Q: The target is an AMP-binding enzyme C-terminal domain-containing protein from Paenibacillaceae, possibly one domain of a longer chain. Target sequence: MMVIDSAVIGLSLPCEGERLVACVVLRDGGSLDLAQLQAFCEPSLARYKWPTQLFILDSLPRTVVDKVDKKQLRKQLFNLIPKS
The binder is a nanobody. Starting sequence: QVQLQESGGGLVQPGGSLRLSCSASGSGFRPDTMGWYRQALGKQRELVANINSGGSIKYIDSVKGRFTISRDNAKNMVYLQMNSLKPEDTAVYFCNALLRSREYPGIYAPYWGQGTQVTVSS

In silico complex, binder last:
Amino acid sequence: MMVIDSAVIGLSLPCEGERLVACVVLRDGGSLDLAQLQAFCEPSLARYKWPTQLFILDSLPRTVVDKVDKKQLRKQLFNLIPKS
Amino acid sequence: QVQLQESGGGLVQPGGSLRLSCSASGSGFRPDTMGWYRQALGKQRELVANINSGGSIKYIDSVKGRFTISRDNAKNMVYLQMNSLKPEDTAVYFCNALLRSREYPGIYAPYWGQGTQVTVSS
Repeated sequence: MMVIDSAVIGLSLPCEGERLVACVVLRDGGSLDLAQLQAFCEPSLARYKWPTQLFILDSLPRTVVDKVDKKQLRKQLFNLIPKS
Repeated sequence: QVQLQESGGGLVQPGGSLRLSCSASGSGFRPDTMGWYRQALGKQRELVANINSGGSIKYIDSVKGRFTISRDNAKNMVYLQMNSLKPEDTAVYFCNALLRSREYPGIYAPYWGQGTQVTVSS
């Protein structure tokens, strides 16, 4: 398994509504593209639940209670998303 | 809406040459690294070559001396000159671009093209 940690978050974007994005941490030397990720989703999730963008991170931010810090994650991703 | 589009694939004889091109479209898209991967039938996608915005280049050993990657940052183009082609170079070649965060250097967004077929056979 090349994915060692993951999170899915929604981003509210102008003129687009909410974009679902996947954030993954990969095992050393791993690679993943969006099509591969969506193929993993296909048997288990309705299509509207599929992430439409993929980010690779060294680690996911965590709160003091060791849960994914989605607020910090959204902040980290905000400046990385190309504007249309 | 970032889109990557490959071109330049085709059928060639062993020893022949092809030049692949990839254009990246999208307002404000400035990738840090662009490159080429390939996937032969029944195999996993593998790196062929990449080039960062500063011009640093990496090739896999099997293509060194035969393939040359270059990029035009102003046009968001990356090229792969493929010389001395061999049957084992037959694959779908994918353009790749990485948008990397300056503020959070462990974070990047990979972008991929649809691929272009290169077939080397007599």
Where on the target does it sit, and what holds it there?

A: Residue numbers here simply run along each chain, not by an antibody scheme. The structures come from a prediction model and each effect from comparing its interface scores, so nothing below is a laboratory measurement.

In the starting model, the nanobody's long CDR3 loop lies against a target strand, Leu54 to Leu57, and a neighboring helix presenting Gln76 and Leu80. Binder Leu99 and Ser101 pack on Leu80, Tyr104 on Gln76, and Ile107 on Leu57, Gln76 and Leu80. Tyr108, Ala109 and Pro110 run along the strand. The backbones of Gly106 and Tyr108 hydrogen-bond with those of target Asp58 and Ile56. At the edge, framework Arg45 forms a salt bridge with target Asp33, which Trp112 also touches.

Q: Start with CDR3. Tyr104 rests its ring on target Gln76. Could Tyr104Lys boost the binder's affinity for the target?

A: No, it is predicted to reduce binding. The model gives no trustworthy placement for the lysine, so its new contacts can't be read. A plausible reason is that the variant gives up an aromatic surface and brings a positive charge near target Lys75. The starting design remains the incumbent.

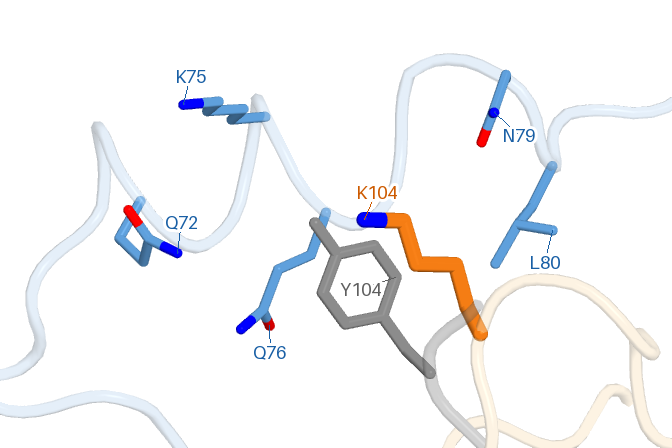
Tyr104Lys in close-up, with the old side chain gray, the new one orange, and target residues Gln72, Lys75, Gln76, Asn79 and Leu80 blue. The close-ups each come from a single predicted structure, whose polar contacts are dashed; the text goes by what most predictions agree on, which may be fewer bonds.

Q: Next, Ser27Glu + Tyr108Ile. Ser27, in CDR1, has no steady target contact; Tyr108 packs on target Ile56 and pairs with its backbone. What does the double substitution do to binding?

A: It is predicted to weaken binding. Neither new residue is placed reliably. Isoleucine is greasy but lacks tyrosine's ring, which may cost packing on Ile56. The two changes were made together, so the loss can't be assigned to either. The incumbent stays.

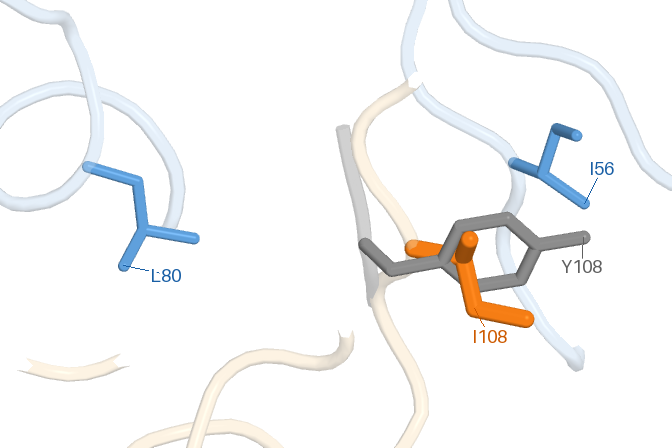
Close-up of Tyr108Ile, with target residues Ile56 and Leu80.

Q: Is it true, as my colleague thinks, that the Leu99Trp + Gly106Val variant binds more poorly than the incumbent? Leu99 packs on target Leu80, and Gly106 makes a backbone hydrogen bond with target Asp58.

A: Yes, the prediction sides with your colleague. The model doesn't settle on a position for either new side chain. Both substitutions add bulk, which may be hard to fit where the loop meets the target, but the pair doesn't show which one matters. The incumbent is unchanged.

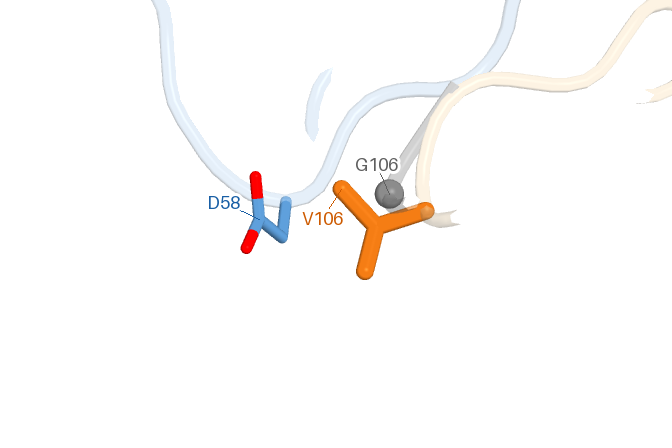
Close-up of Gly106Val beside target Asp58.

Q: Would you expect Tyr104Asp + Pro105Leu to help the binder engage the target? Tyr104 packs on Gln76, while Pro105 has no steady contact.

A: No, engagement seems unaffected in the model. Asp104 makes no steady contact, but Leu105 now packs on Gln76, and binder Tyr37 picks up target Ser31. The neighboring leucine may make up for the lost tyrosine packing. A level result displaces nothing, so the incumbent stands.

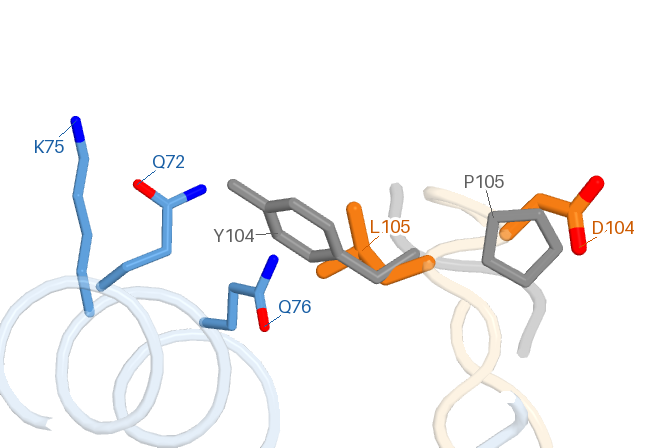
Close-up of Tyr104Asp + Pro105Leu near target residues Gln72, Lys75 and Gln76.

Q: State how the Ala109Met substitution alters the interaction. Ala109 is a small residue packed on target Phe55.

A: It is predicted to leave the interaction unaltered. Met109 still packs on Phe55, so this spot appears to accept a longer nonpolar side chain without gaining from it. The incumbent keeps its alanine.

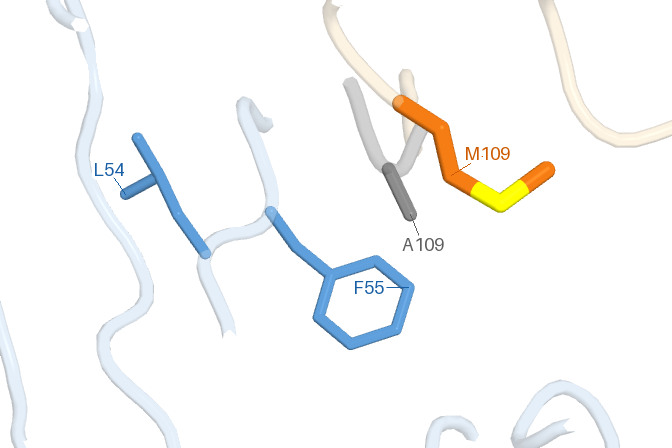
Close-up of Ala109Met against target residues Leu54 and Phe55.

Q: Could Ile107Leu + Tyr108Phe boost affinity? Ile107 packs on Leu57, Gln76 and Leu80; Tyr108 packs on Ile56 and pairs with its backbone.

A: No, the model expects reduced binding. It can't place either residue with confidence. Phenylalanine keeps the ring and loses only the hydroxyl, while leucine carries its branch in a different place from isoleucine. This variant alone can't separate the two effects, and the incumbent holds.

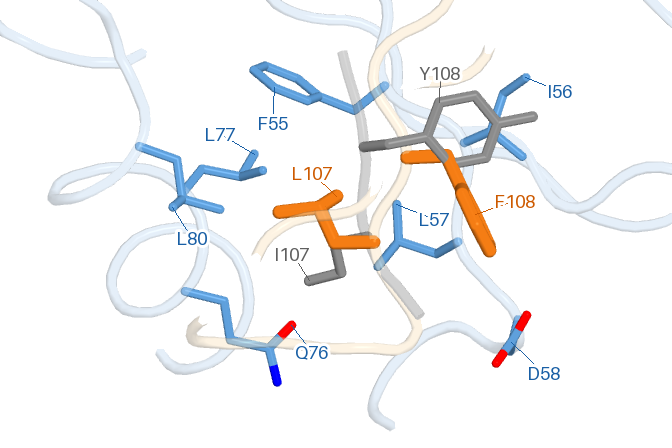
Close-up of Ile107Leu + Tyr108Phe with target residues Phe55, Ile56, Leu57, Asp58, Gln76, Leu77 and Leu80.

Q: Then take Ile107Leu by itself, with Tyr108 left in place. Ile107 has the same three target neighbors, Leu57, Gln76 and Leu80. What does it do to binding?

A: It is predicted to weaken binding, again without a dependable pose. Leucine matches isoleucine in size and greasiness, so the likely difference is shape: isoleucine branches right beside the backbone. Leu107 is thus enough for a predicted loss without any change at Tyr108, and what Phe108 added in the previous variant stays unknown. The incumbent is still the starting design.

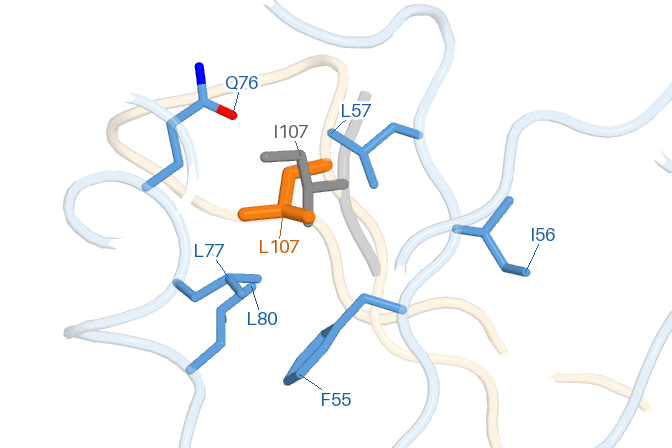
Close-up of Ile107Leu with target residues Phe55, Ile56, Leu57, Gln76, Leu77 and Leu80.

Q: Is it true, as my colleague thinks, that the Tyr104Ser + Ala109His variant binds more poorly than the incumbent? Tyr104 packs on Gln76 and Ala109 on Phe55.

A: Yes, your colleague is probably right: the model ranks it lower and places neither new residue clearly. Serine is too small to replace the tyrosine's packing, and histidine brings polarity to a greasy spot. Either could contribute, but the pair can't apportion the loss. The incumbent remains.

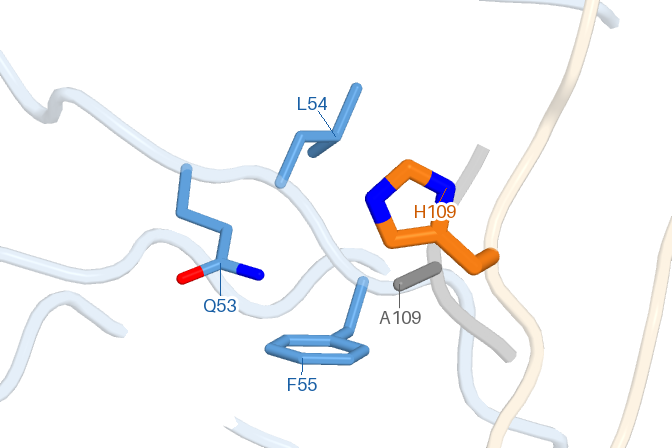
Close-up of Ala109His with target residues Gln53, Leu54 and Phe55.

Q: Would you expect Ser101Pro + Ala109Pro to help engagement? Ser101 packs on Leu80, and Ala109 on Phe55.

A: No, it should hinder engagement, according to the prediction, and the contacts of the new residues can't be read. Proline stiffens the backbone, so two of them may keep the loop from following the target surface. Which one does more harm is not resolved. The incumbent carries on.

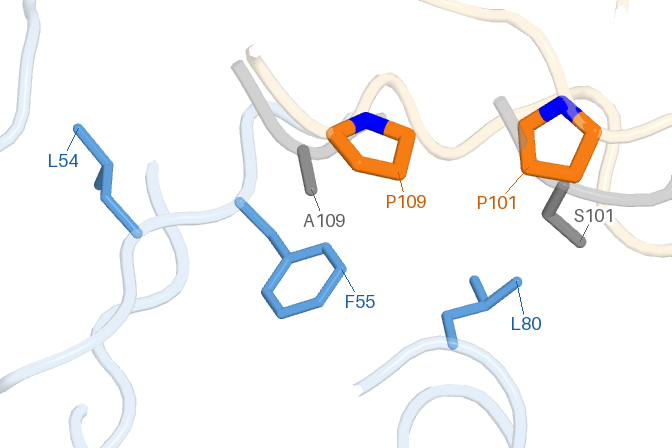
Close-up of Ser101Pro + Ala109Pro with target residues Leu54, Phe55 and Leu80.

Q: State how Tyr104Leu + Tyr108Ala alters the interaction. Tyr104 packs on Gln76; Tyr108 packs on Ile56 and pairs with its backbone.

A: The interaction is diminished, by prediction, and neither replacement has a reliable pose. Both substitutions remove an aromatic ring from the interface, which likely costs packing surface, though the two losses can't be weighed separately. The incumbent does not change.

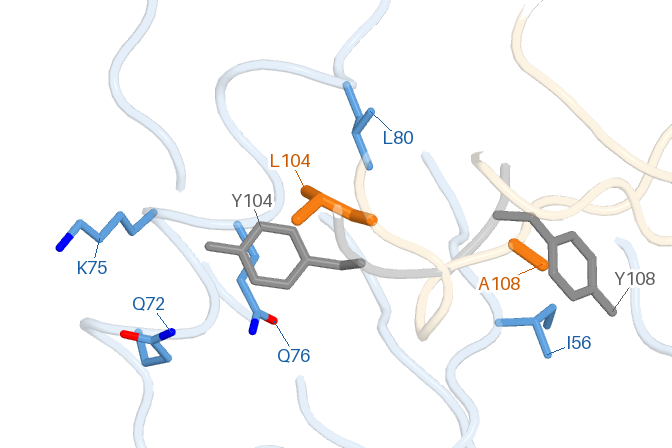
Close-up of Tyr104Leu + Tyr108Ala with target residues Ile56, Gln72, Lys75, Gln76 and Leu80.

Q: Could Ser56Asn + Ile107Val boost affinity? Ser56, in CDR2, has no steady target contact; Ile107 packs on Leu57, Gln76 and Leu80.

A: Yes, it is predicted to boost binding. Val107 keeps all three of those contacts, and Asn56 still touches nothing steadily. Elsewhere, Tyr37 and Trp112 now pack on target Ser31, and Tyr104 on Lys75. Valine is slimmer than isoleucine but also branches beside the backbone, which may be why it fits. Asn56 could have contributed as well, since the two came together. Both are carried forward in the new incumbent.

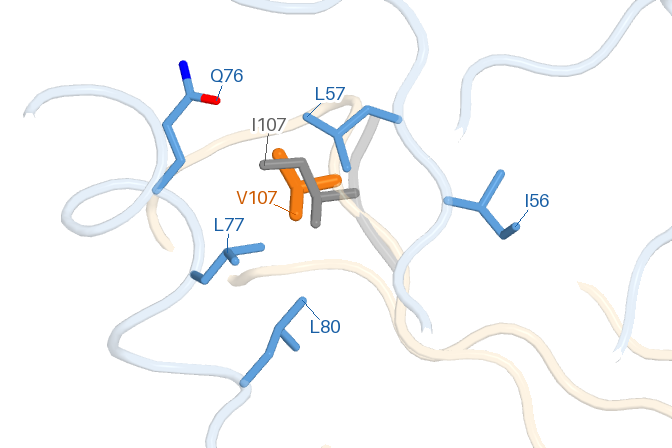
Close-up of Ile107Val with target residues Ile56, Leu57, Gln76, Leu77 and Leu80.

Q: With Asn56 and Val107 in place, consider Glu103Gly. Glu103 only grazes target Asn79. What does the substitution do to binding?

A: It is predicted to strengthen binding. Gly103 itself makes no steady contact, but its neighbors do more: the Ser101 side chain hydrogen-bonds to the backbone of Gln76, and the Arg102 backbone to Asn79. Val107 no longer packs on Leu80. Removing a bulky charged side chain may let this stretch sit closer. Gly103 joins the incumbent.

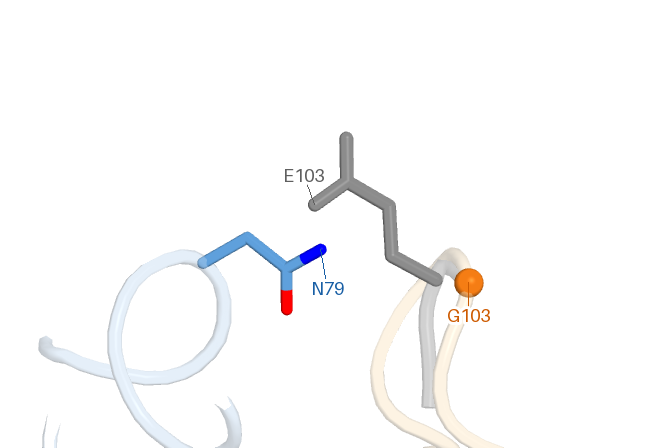
Close-up of Glu103Gly beside target Asn79.

Q: Is it true, as my colleague thinks, that the Pro110Asn variant binds more poorly than the incumbent? Pro110 packs on target Ile56.

A: Yes, the model agrees with your colleague, and the predicted drop is large. It finds no convincing position for Asn110. Swapping a nonpolar residue for a polar one beside Ile56 is a likely cause. Pro110 stays in the incumbent.

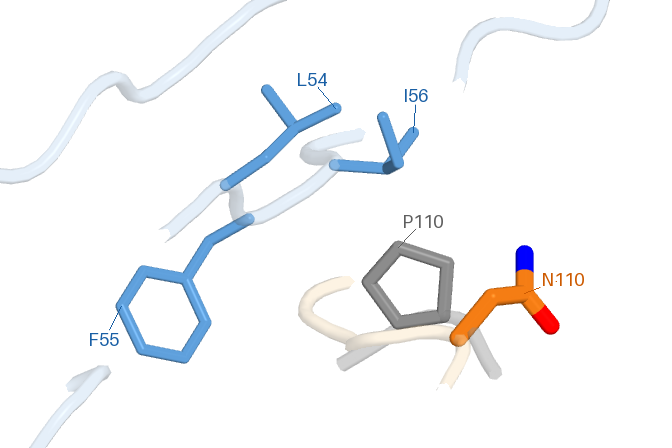
Close-up of Pro110Asn with target residues Leu54, Phe55 and Ile56.

Q: Would you expect Thr33Gln + Asn52Ser to help? Thr33 in CDR1 and Asn52 in CDR2 both lack steady target contacts.

A: Yes, it should help, the model suggests. The contacts don't explain why: Gln33 and Ser52 touch nothing steadily either, and a hydrogen bond from Ser101 to Asn79 is even lost. The effect may be indirect, and the pair can't be split. Both substitutions enter the incumbent.

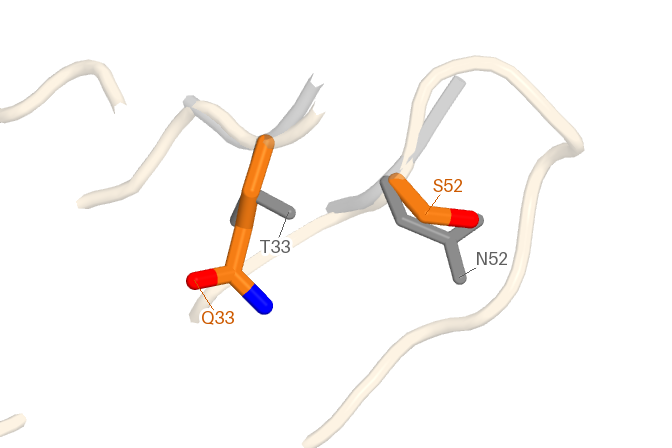
Close-up of Thr33Gln + Asn52Ser, with no target residue close enough to be drawn.

Q: State how Arg102Glu + Val107Ile alters the interaction. Arg102 makes a backbone hydrogen bond to Asn79, and Val107 packs on Leu57 and Gln76.

A: The interaction is greatly diminished, by prediction. Ile107 reaches more of the target, adding Phe55, Leu77 and Leu80, but Glu102 merely grazes Asn79. Leu99 loses Leu80, Ser101 its bond to the Gln76 backbone, and Tyr104 its packing on Lys75. The charge reversal at 102 may disturb the loop, though the pair leaves that unproven. The incumbent keeps Arg102 and Val107.

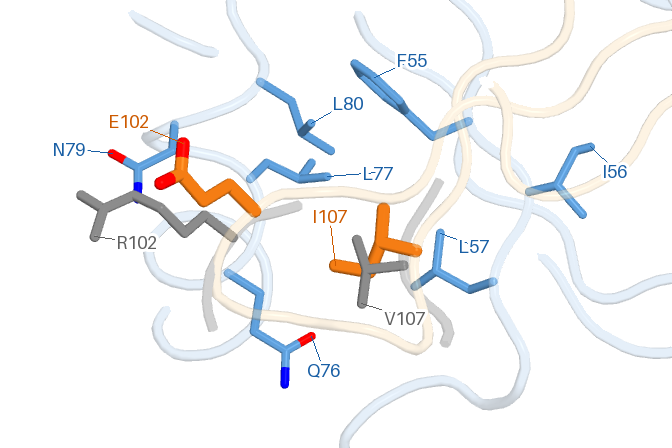
Close-up of Arg102Glu + Val107Ile with target residues Phe55, Ile56, Leu57, Gln76, Leu77, Asn79 and Leu80.

Q: Could Asp32Lys boost affinity? Asp32, in CDR1, has no steady target contact.

A: No, it is predicted to reduce binding, and by a wide margin. The lysine has no dependable pose, and the contacts don't explain the result. Reversing a charge might upset the binder's own loops, but that is only a guess. The incumbent is retained.

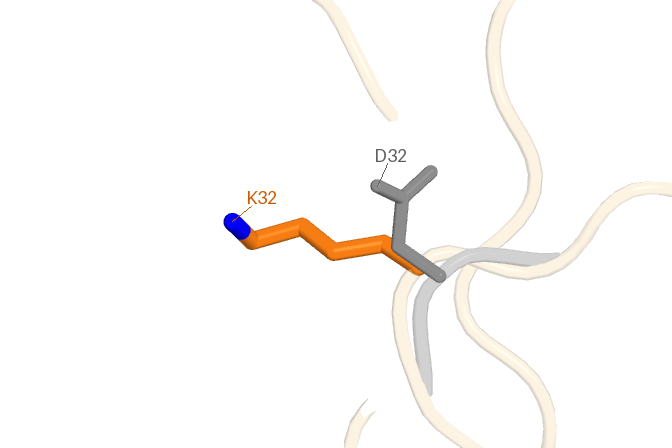
Close-up of Asp32Lys, the variant laid onto the earlier design's pose, with no target residue close enough to be drawn.

Q: Which design ends up best, and what does this target want from a binder?

A: The best-ranked design carries Thr33Gln, Asn52Ser, Ser56Asn, Glu103Gly and Ile107Val, and is predicted to bind far better than the start, with moderate confidence in its interface. Final sequence: QVQLQESGGGLVQPGGSLRLSCSASGSGFRPDQMGWYRQALGKQRELVANISSGGNIKYIDSVKGRFTISRDNAKNMVYLQMNSLKPEDTAVYFCNALLRSRGYPGVYAPYWGQGTQVTVSS

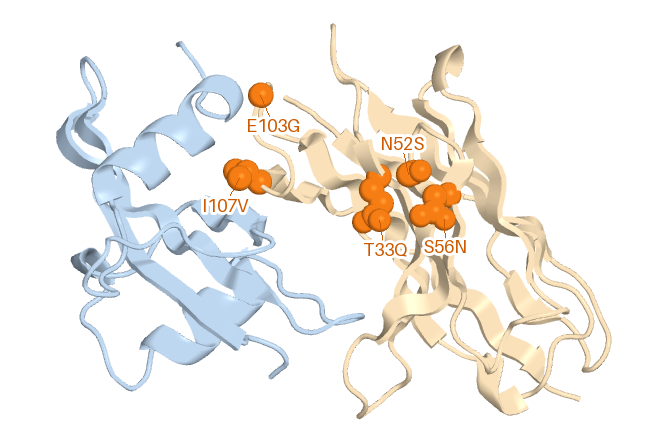
The whole final complex, target pale blue and binder pale orange, with the side chains that differ from the start as orange spheres.

The predictions favor a CDR3 that lies snugly along the target's greasy strand and the adjoining helix. Position 107, facing Leu57 and Gln76, seems to want a compact side chain branched beside the backbone: valine sits in the best design, though it arrived with Ser56Asn, and leucine alone is predicted to hurt. Pro110 suits Ile56, where polar asparagine is predicted to fare much worse. At 109, against Phe55, alanine and methionine rank alike; histidine and proline appeared only in losing pairs.

An aromatic residue at 104 looks useful beside Gln76 and Lys75. Lysine there is predicted to hurt, and serine and leucine lost in company, though aspartate held level alongside Pro105Leu. Tyr108 is best kept, though every change there came with another. The same caution covers Leu99 on Leu80, Gly106 beside Asp58, and Arg102 near Asn79. Glycine at 103 is favored over glutamate, with Ser101 then bonding to the helix.

At the edge, the target's acidic Asp28 and Asp33 pair with binder Lys58 and Arg45, so positive charge seems sensible there, though neither residue was varied. Finally, a residue that touches nothing can still matter in the model: Asp32 is best left alone, and Gln33 with Ser52 is predicted to help for reasons the contacts don't reveal.